# A nanobody against a SpoU methylase

A glutamate on a surface loop offers its negative charge at the centre of this site, flanked by helices and short strands. The target is tRNA G18 (ribose-2'-O)-methylase SpoU from Pseudoteredinibacter, possibly a single domain of it. All structures and binding effects here are computed rather than measured, so they may be mistaken.

Target sequence: MTSSDRQLEHHEHRAESTLGPGLSFLLHNIESPSNVGALFRCADALGCEHIYLSGSTAAPPNRKLRKASRSAELYVSYSKHNHFEDLLDTLKENRVLTLALELSVNSIALENFVLDKKYQSICLVPGSENHGLDEKLLNACEQAVYIPMRGHNSSMNIATACAIAAYRLQQG

Starting nanobody: QVQLVESGGGLVQAGGSLRLSCAASGFTGIPRNMAWYRQAPGKEREWVAAIRSNGSDTKYADSVKGRFTISRDNAKNTVYLQMNSLKPEDTAVYYCYVRNGLDYWGQGTQVTVSA

Predicted starting complex, target first:
């Protein structure tokens, strides 16, 4: 077997391992600027690398976003995208796993998720507060996870869900 | 658009020192992960040192520990590599690397250490 067929060499794996897997968020059509702000604050605290703001998701500058973020949007890298399709292609080309945070037929419990070594980072994609994850976006994501819930009638705020998932994913 | 511009490479005698700089532009916010890689002729690219945005979380390849120091200036989005006690084995093209959602690479700067 030739080394070229494996695509990855030991020293490249060590370098990626040393930095650890990167984490970013794709926030598509998130309705609440306060939830976006909370995610900026979470991203800053956990060292998440980037936030992709897609569709109708509020972007800085925004008063409610800034209030909830405690100005974290000044430190956390972000970009705006009218459409997610080109972004998803770019992420795939750059060894970024697109990981939906949504309960679906093919999703697995978050605690069972293991990142395939071929990826160097994860882009976490939550659903919107009231409409879940856009069907086209969910189908375009490479994998999906859910957080097992044990409550009766409660749903989890999307910023809280992302924070739990982000923390777990960075533990490996 | 993101650009990474390295400087500070050159020719130096063994035992000497060089300081590399890489200015990063085009990012909103502060890039989380900055690093240096190097590639010697006929060899594969290898990691040298990395630094997180807090400026104090640093890591080094075993071959450079104690001789190289990575640092960054977040106000300028610039990462530095202070290379001391240079050896001929350190001869390589040195590449700036930033990971901030995506991977970004500079064009490289040549370091040549003569015996």
């Amino acid at each position: 077997m030739t080394s070229s067929d494996r695509q990855l060499e030991h020293h490249e794996h060590r370098a990626e391992s040393t930095l650890g897997p990167g984490l970013s968020f794709l926030l598509h059509n998130i309705e609440s600027p306060s939830n976006v702000g909370a995610l900026f604050r979470c991203a800053d605290a956990l060292g998440c690398e980037h936030i992709y703001l897609s569709g109708s998701t509020a972007a800085p500058p925004n008063r409610k976003l800034r209030k909830a973020s405690r100005s974290a949007e000044l430190y956390v890298s972000y970009s705006k995208h009218n459409h997610f399709e080109d972004l998803l292609d770019t992420l795939k080309e750059n060894r970024v796993l697109t990981l939906a945070l949504e309960l679906s037929v093919n999703s697995i419990a978050l605690e069972n998720f293991v990142l395939d070594k071929k990826y160097q980072s994860i882009c976490l994609v939550p659903g919107s507060e009231n409409h879940g994850l856009d069907e086209k976006l969910l189908n375009a994501c490479e994998q999906a996870v859910y957080i097992p819930m044990r409550g009766h009638n409660s749903s989890m705020n999307i910023a809280t869900a992302c924070a739990i998932a982000a923390y777990r994913l960075q533990q490996g | 658009q993101v650009q990474l511009v390295e400087s500070g490479g050159g020719l130096v005698q063994a035992g000497g020192s060089l300081r590399l700089s890489c200015a990063a532009s085009g990012f909103t916010g502060i890039p989380r992960n900055m690093a240096w890689y190097r590639q010697a002729p006929g060899k594969e690219r290898e990691w040298v040192a990395a630094i997180r945005s807090n400026g104090s979380d640093t890591k080094y390849a075993d071959s450079v520990k104690g001789r190289f120091t990575i640092s960054r200036d977040n106000a300028k989005n610039t990462v530095y590599l202070q290379m001391n006690s240079l050896k001929p084995e350190d001869t390589a093209v040195y590449y700036c690397y930033v990971r901030n959602g995506l991977d970004y690479w500079g064009q490289g700067t040549q370091v040549t250490v003569s015996a």

Numbering runs sequentially along each chain, not by an antibody scheme. Substitutions are always in the binder, whose loops are CDR1, CDR2 and CDR3, and target residues are marked as such. Each mutant is built on the running best and compared with it, beginning with the starting nanobody.

## The binding loops around target Glu49

Problem: What follows from changing arginine 32 to asparagine (CDR1), arginine 52 to asparagine (CDR2), and arginine 99 to tyrosine and leucine 102 to threonine (CDR3)?

Solution: Predicted binding is far weaker, and no reliable pose emerges. Arg32 and Arg99 had formed salt bridges with target Asp44 and Glu49 respectively, while Arg52 hydrogen-bonded to the backbone of target Leu19. Removing positive charge opposite an acidic patch is a plausible cause.

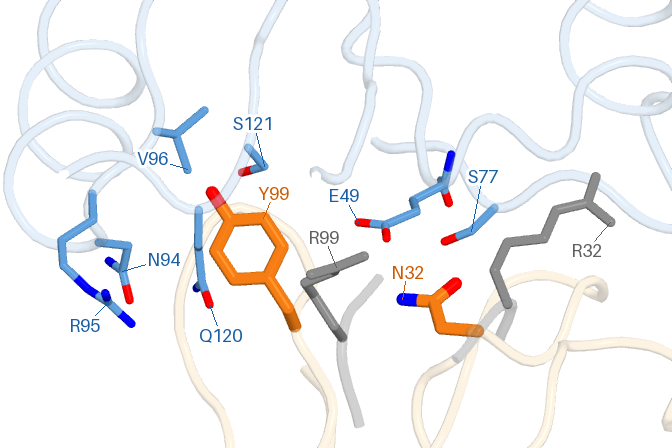
Arginine 99 to tyrosine and arginine 32 to asparagine, overlaid on the earlier pose near target Glu49, with old side chains gray, new ones orange and target residues blue. Throughout, dashed lines are the polar contacts of just the one model drawn; the text counts only contacts that most of the models share.

Problem: How about isoleucine 30 to valine, arginine 32 to glycine and alanine 50 to proline?

Solution: This mutant is a poorer predicted binder, and its pose shifts. Val30 keeps the backbone hydrogen bond to target Tyr75, but Gly32 gives up the salt bridge and Pro50 leaves target Leu19.

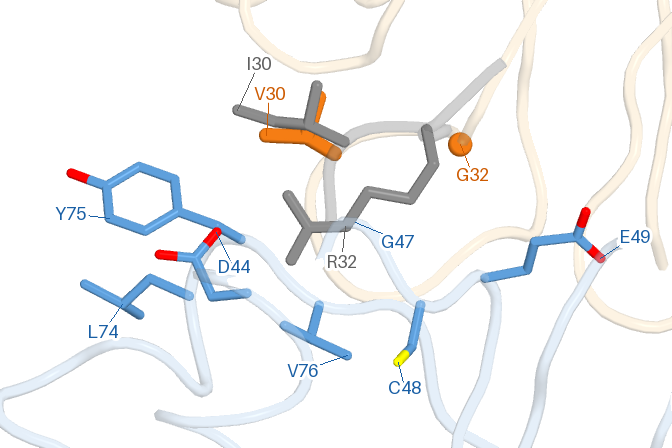
Arginine 32 to glycine and isoleucine 30 to valine, near target Asp44 and Tyr75.

Problem: What happens with glycine 29 to aspartate and asparagine 100 to aspartate?

Solution: The predicted loss is large, with no dependable pose. Gly29 had grazed target residues 74 to 77, and Asn100 had hydrogen-bonded to target Ser77 and the backbone of target Glu49. Crowding at 29 or the added negative charge could be responsible.

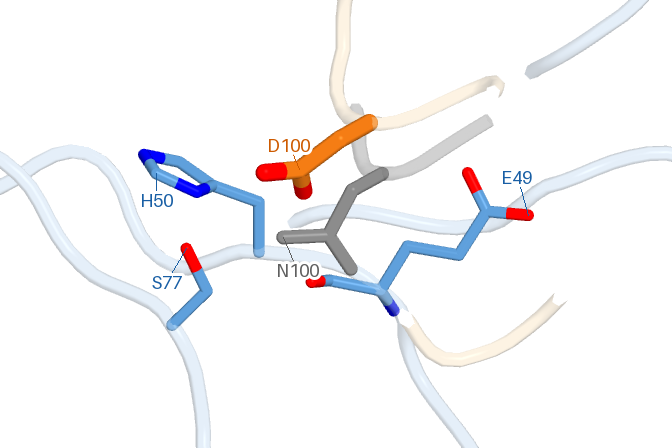
Asparagine 100 to aspartate, overlaid on the earlier pose beside target Glu49, His50 and Ser77.

Problem: What is the effect of isoleucine 30 to threonine and leucine 102 to alanine?

Solution: The mutant scores far below the running best and cannot be placed confidently. Both substitutions trim hydrophobic side chains, and alanine is probably too short to cover target Thr90 and Asn94 as Leu102 did.

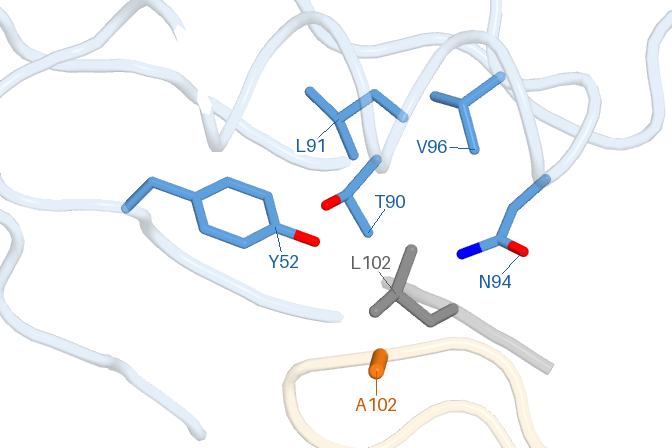
Leucine 102 to alanine, near target Thr90, Leu91 and Asn94.

## CDR1 and the tip of CDR3

Problem: Where do arginine 32 to serine and aspartate 103 to proline lead?

Solution: Predicted binding is about unchanged, so the running best stays. Ser32 rests against target Glu49 but loses the salt bridge. Position 103 trades a hydrogen bond to target Gln120 for packing against target Asn94, so the effects may cancel.

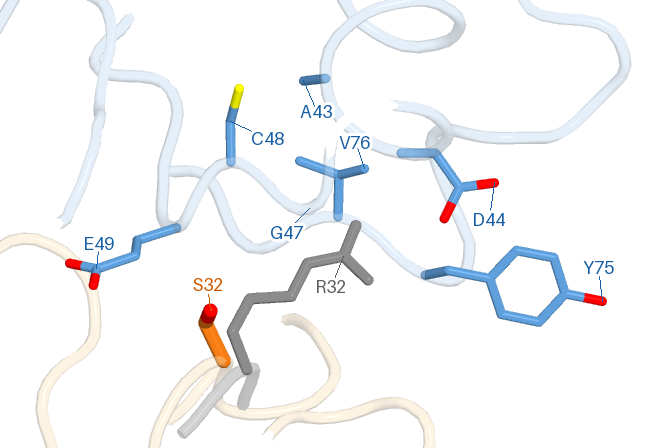
Arginine 32 to serine, near target Asp44 and Glu49.

Problem: What comes of glycine 29 to leucine, arginine 52 to lysine and asparagine 100 to threonine?

Solution: A large predicted loss follows, without a trustworthy pose. Leucine may crowd the space beside position 29, and lysine and threonine may not reproduce the hydrogen bonds of Arg52 and Asn100.

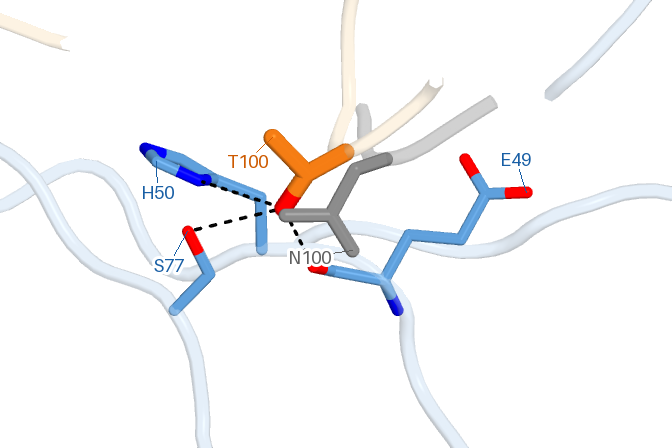
Asparagine 100 to threonine, beside target Glu49, His50 and Ser77.

Problem: How does the design fare with arginine 32 to lysine and aspartate 103 to proline?

Solution: Predicted binding is stronger, and this becomes the running best. Lys32 keeps the salt bridge to target Asp44 and hydrogen-bonds to the backbone of target Tyr75. Pro103 meets target Asn94, and Leu102 now also contacts target Leu91. The Ser32 mutant differs only at 32, which suggests that a long, positive side chain helps there.

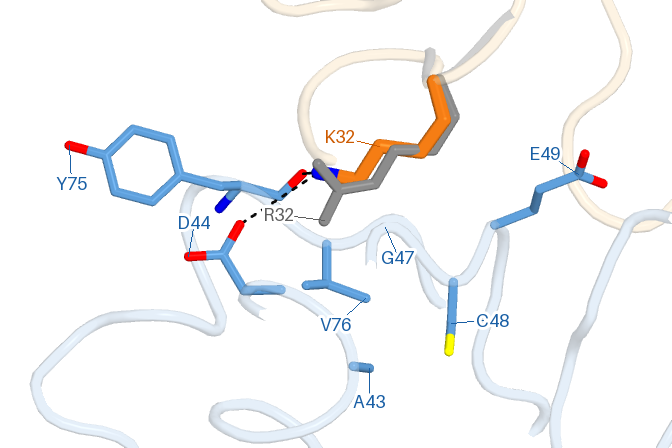
Arginine 32 to lysine, near target Asp44, Gly47 and Tyr75.

Problem: What about glycine 29 to serine, isoleucine 30 to leucine, asparagine 100 to aspartate and glycine 101 to asparagine?

Solution: The mutant is a much poorer predicted binder with no settled pose. Gly101 had bonded to target Glu49 through its backbone. Either glycine may supply a close fit or a turn that larger residues cannot.

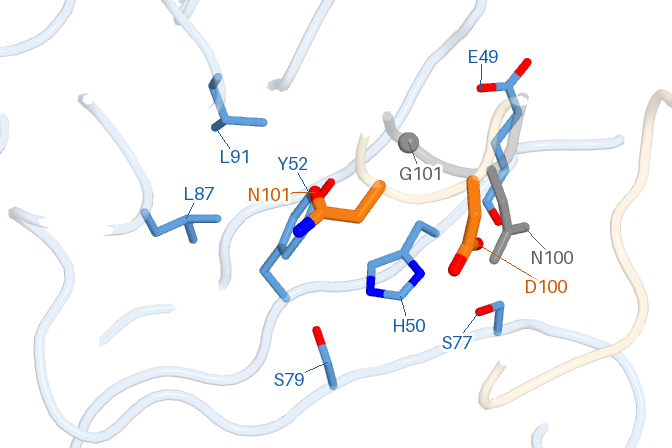
Glycine 101 to asparagine and asparagine 100 to aspartate, overlaid on the earlier pose near target Glu49, His50 and Ser77.

## The faces toward target Asp44, His50 and Leu19

Problem: What results from isoleucine 30 to leucine, lysine 32 to asparagine, alanine 50 to leucine and lysine 59 to tyrosine?

Solution: Predicted binding is weaker. Leu30 preserves the contacts with target Tyr75, and Leu50 and Tyr59 both lie against target Leu19. Asn32 bonds only to the backbone of target Gly47, so the missing salt bridge is a likely cost.

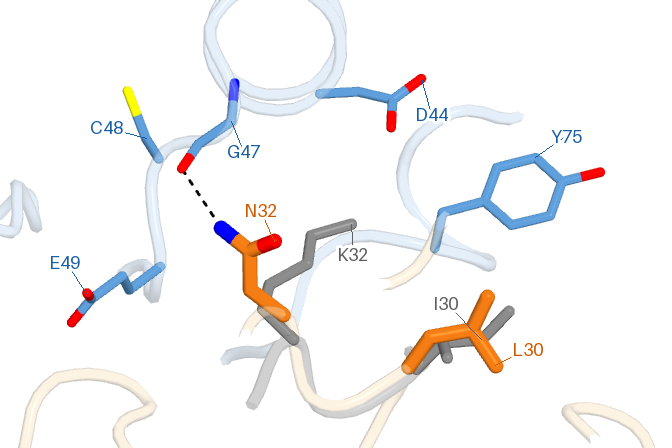
Lysine 32 to asparagine and isoleucine 30 to leucine, near target Asp44, Gly47 and Tyr75.

Problem: How do lysine 32 to arginine, asparagine 33 to alanine and asparagine 100 to aspartate play out?

Solution: The predicted gain is large, and all three are carried forward. Arg32 holds the salt bridge, while Ala33 gives up a hydrogen bond to target Glu49. Asp100 bonds to target His50 as well as Ser77. Its success here suggests that aspartate's earlier losses depended on the surrounding residues.

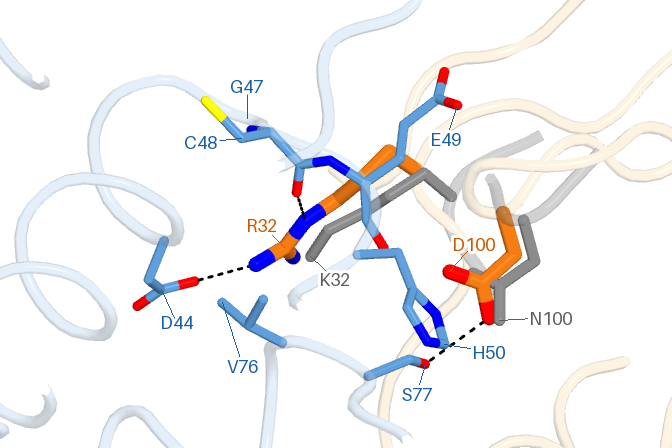
Lysine 32 to arginine and asparagine 100 to aspartate, near target Asp44, His50 and Ser77.

Problem: What do phenylalanine 27 to serine, arginine 32 to tyrosine, arginine 52 to phenylalanine and proline 103 to asparagine do?

Solution: The mutant scores far below the running best. Ser27 and Asn103 find hydrogen bonds to target Ser77 and Glu16 respectively. These apparently cannot make up for the neutral rings at 32 and 52, which forfeit the salt bridge to target Asp44 and the backbone bond to target Leu19.

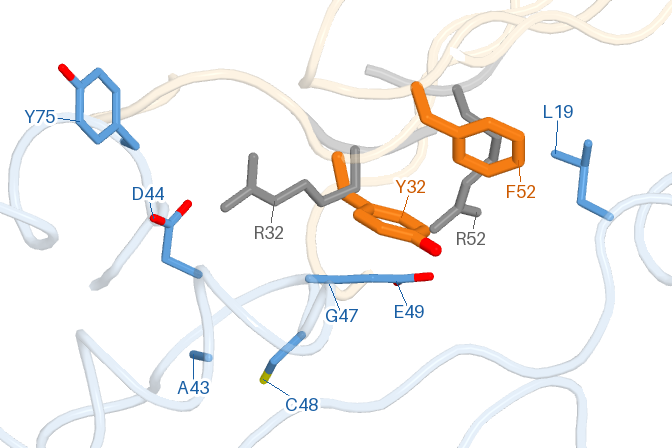
Arginine 32 to tyrosine and arginine 52 to phenylalanine, near target Asp44, Glu49 and Leu19.

Problem: What follows glycine 29 to serine, aspartate 100 to serine, glycine 101 to asparagine and leucine 102 to phenylalanine?

Solution: Predicted binding is much weaker, and the pose is unresolved. Gly29 and Gly101 had made backbone bonds to target Ser77 and Glu49 respectively. Added bulk there or at 102 may prevent that close approach.

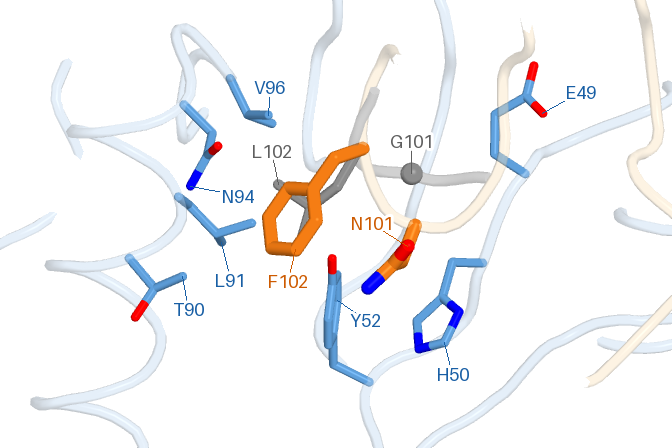
Leucine 102 to phenylalanine and glycine 101 to asparagine, near target Glu49, Leu91 and Asn94.

Problem: What happens with proline 31 to valine, serine 53 to threonine, asparagine 54 to glycine and aspartate 100 to serine?

Solution: This is a better predicted binder and the new running best. Ser100 keeps the bonds to target His50 and Ser77 and adds one to the backbone of target Glu49, where a neutral hydroxyl may suit better than a charge. Positions 31, 53 and 54 make no lasting target contact, so their share is unexplained.

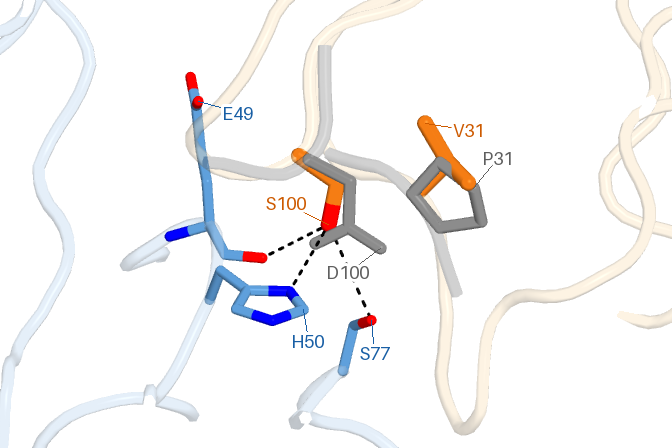
Aspartate 100 to serine and proline 31 to valine, with target Glu49, His50 and Ser77.

## CDR3 and its neighbours

Problem: How about phenylalanine 27 to tryptophan, tyrosine 97 to isoleucine, leucine 102 to phenylalanine and proline 103 to isoleucine?

Solution: There is a large predicted loss. Trp27 stays peripheral, Phe102 keeps leucine's partners, and Ile103 moves to target Glu16, Leu19 and Gln120. Ile97 and Ala50 lose their packing on target Leu19, and Gly101 its bond to target Glu49, suggesting a poorer seating of CDR3.

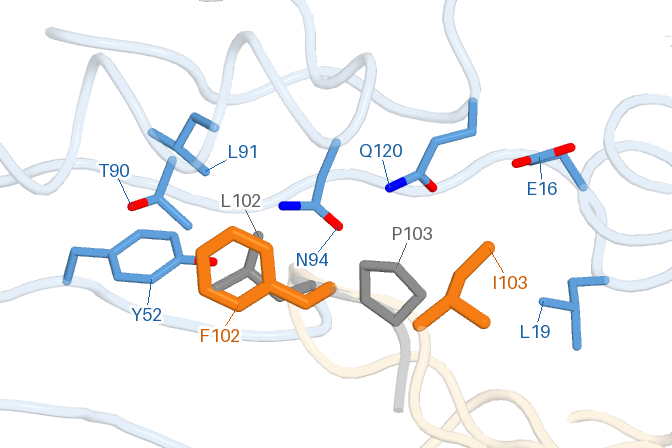
Leucine 102 to phenylalanine and proline 103 to isoleucine, near target Leu19, Leu91 and Asn94.

Problem: What comes of methionine 34 to tyrosine, isoleucine 51 to valine and proline 103 to arginine?

Solution: The mutant scores far below the running best and lacks a convincing pose. Met34 and Ile51 had only brushed target Leu19, and Pro103 lay against target Asn94. These light contacts do not explain the result.

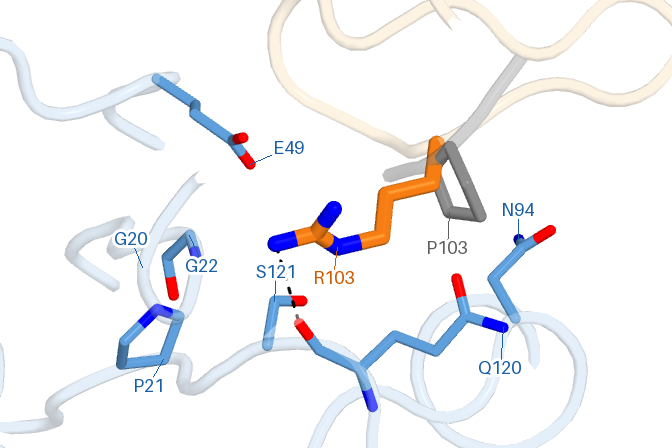
Proline 103 to arginine, near target Asn94 and Gln120.

Problem: What is the effect of threonine 28 to isoleucine, isoleucine 30 to phenylalanine, arginine 32 to histidine and tyrosine 97 to lysine?

Solution: Predicted binding is far weaker. Phe30 retains target Tyr75, but Ile28 lacks the hydroxyl that bonded to the backbone of target Tyr78. Lys97 leaves target Leu19 to pair with target Glu16. That seems poor compensation, since His32 and Arg52 lose salt bridges to target Asp44 and Glu49 respectively.

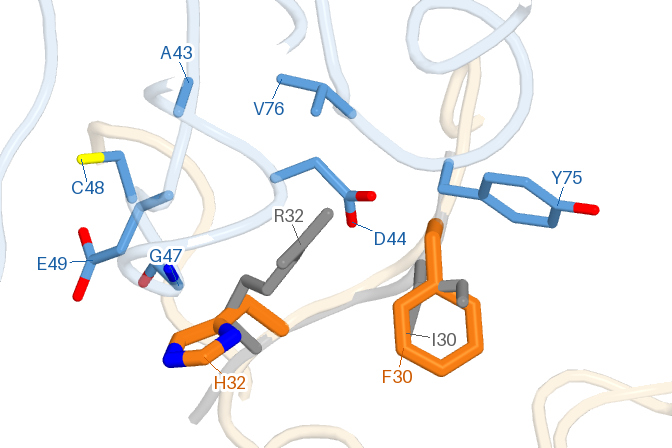
Arginine 32 to histidine and isoleucine 30 to phenylalanine, near target Asp44, Gly47 and Tyr75.

Problem: Where do arginine 52 to tyrosine and glycine 101 to isoleucine lead?

Solution: This is a much poorer predicted binder with no reliable pose. Tyrosine cannot replace Arg52's salt bridge to target Glu49, and branched isoleucine may obstruct the backbone bonds that Gly101 made to target Glu49 and Ser121.

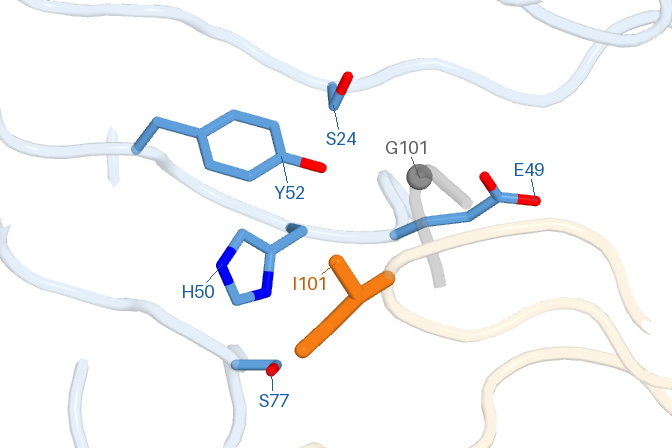
Glycine 101 to isoleucine, near target Glu49, His50 and Ser77.

## What this target wants

The best design carries Val31, Ala33, Thr53, Gly54, Ser100 and Pro103 in place of the starting residues. Its predicted binding is far stronger than at the start, and its interface is confidently modelled.

Final nanobody: QVQLVESGGGLVQAGGSLRLSCAASGFTGIVRAMAWYRQAPGKEREWVAAIRTGGSDTKYADSVKGRFTISRDNAKNTVYLQMNSLKPEDTAVYYCYVRSGLPYWGQGTQVTVSA

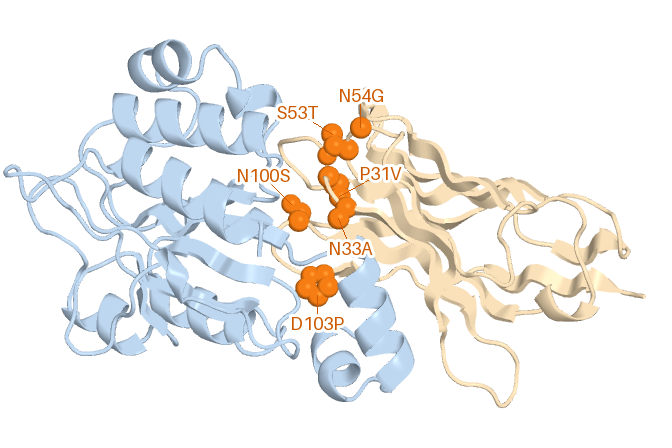
The final complex, with the target pale blue, the binder pale orange and the substituted side chains as orange spheres.

Since substitutions always came in groups, most preferences are inferred. The predictions favor positive charge facing the acidic patch: arginine or lysine at 32 for target Asp44, and arginines at 52 and 99 for target Glu49. In CDR3 they favor a small hydrogen-bonding residue at 100 for target His50 and Ser77, glycine at 101, leucine at 102 against target Thr90, Leu91 and Asn94, and proline at 103.

Around this core, Thr28 and Ile30 hold target Tyr78 and Tyr75, while Ala33, Ala50 and Tyr97 cover target Leu19. Framework residues Tyr37, Arg45 and Trp47 meet the helix bearing target Glu12 and Ala15. The predictions argue against neutralizing the arginines, adding side chains at Gly29 or Gly101, or resizing Leu102.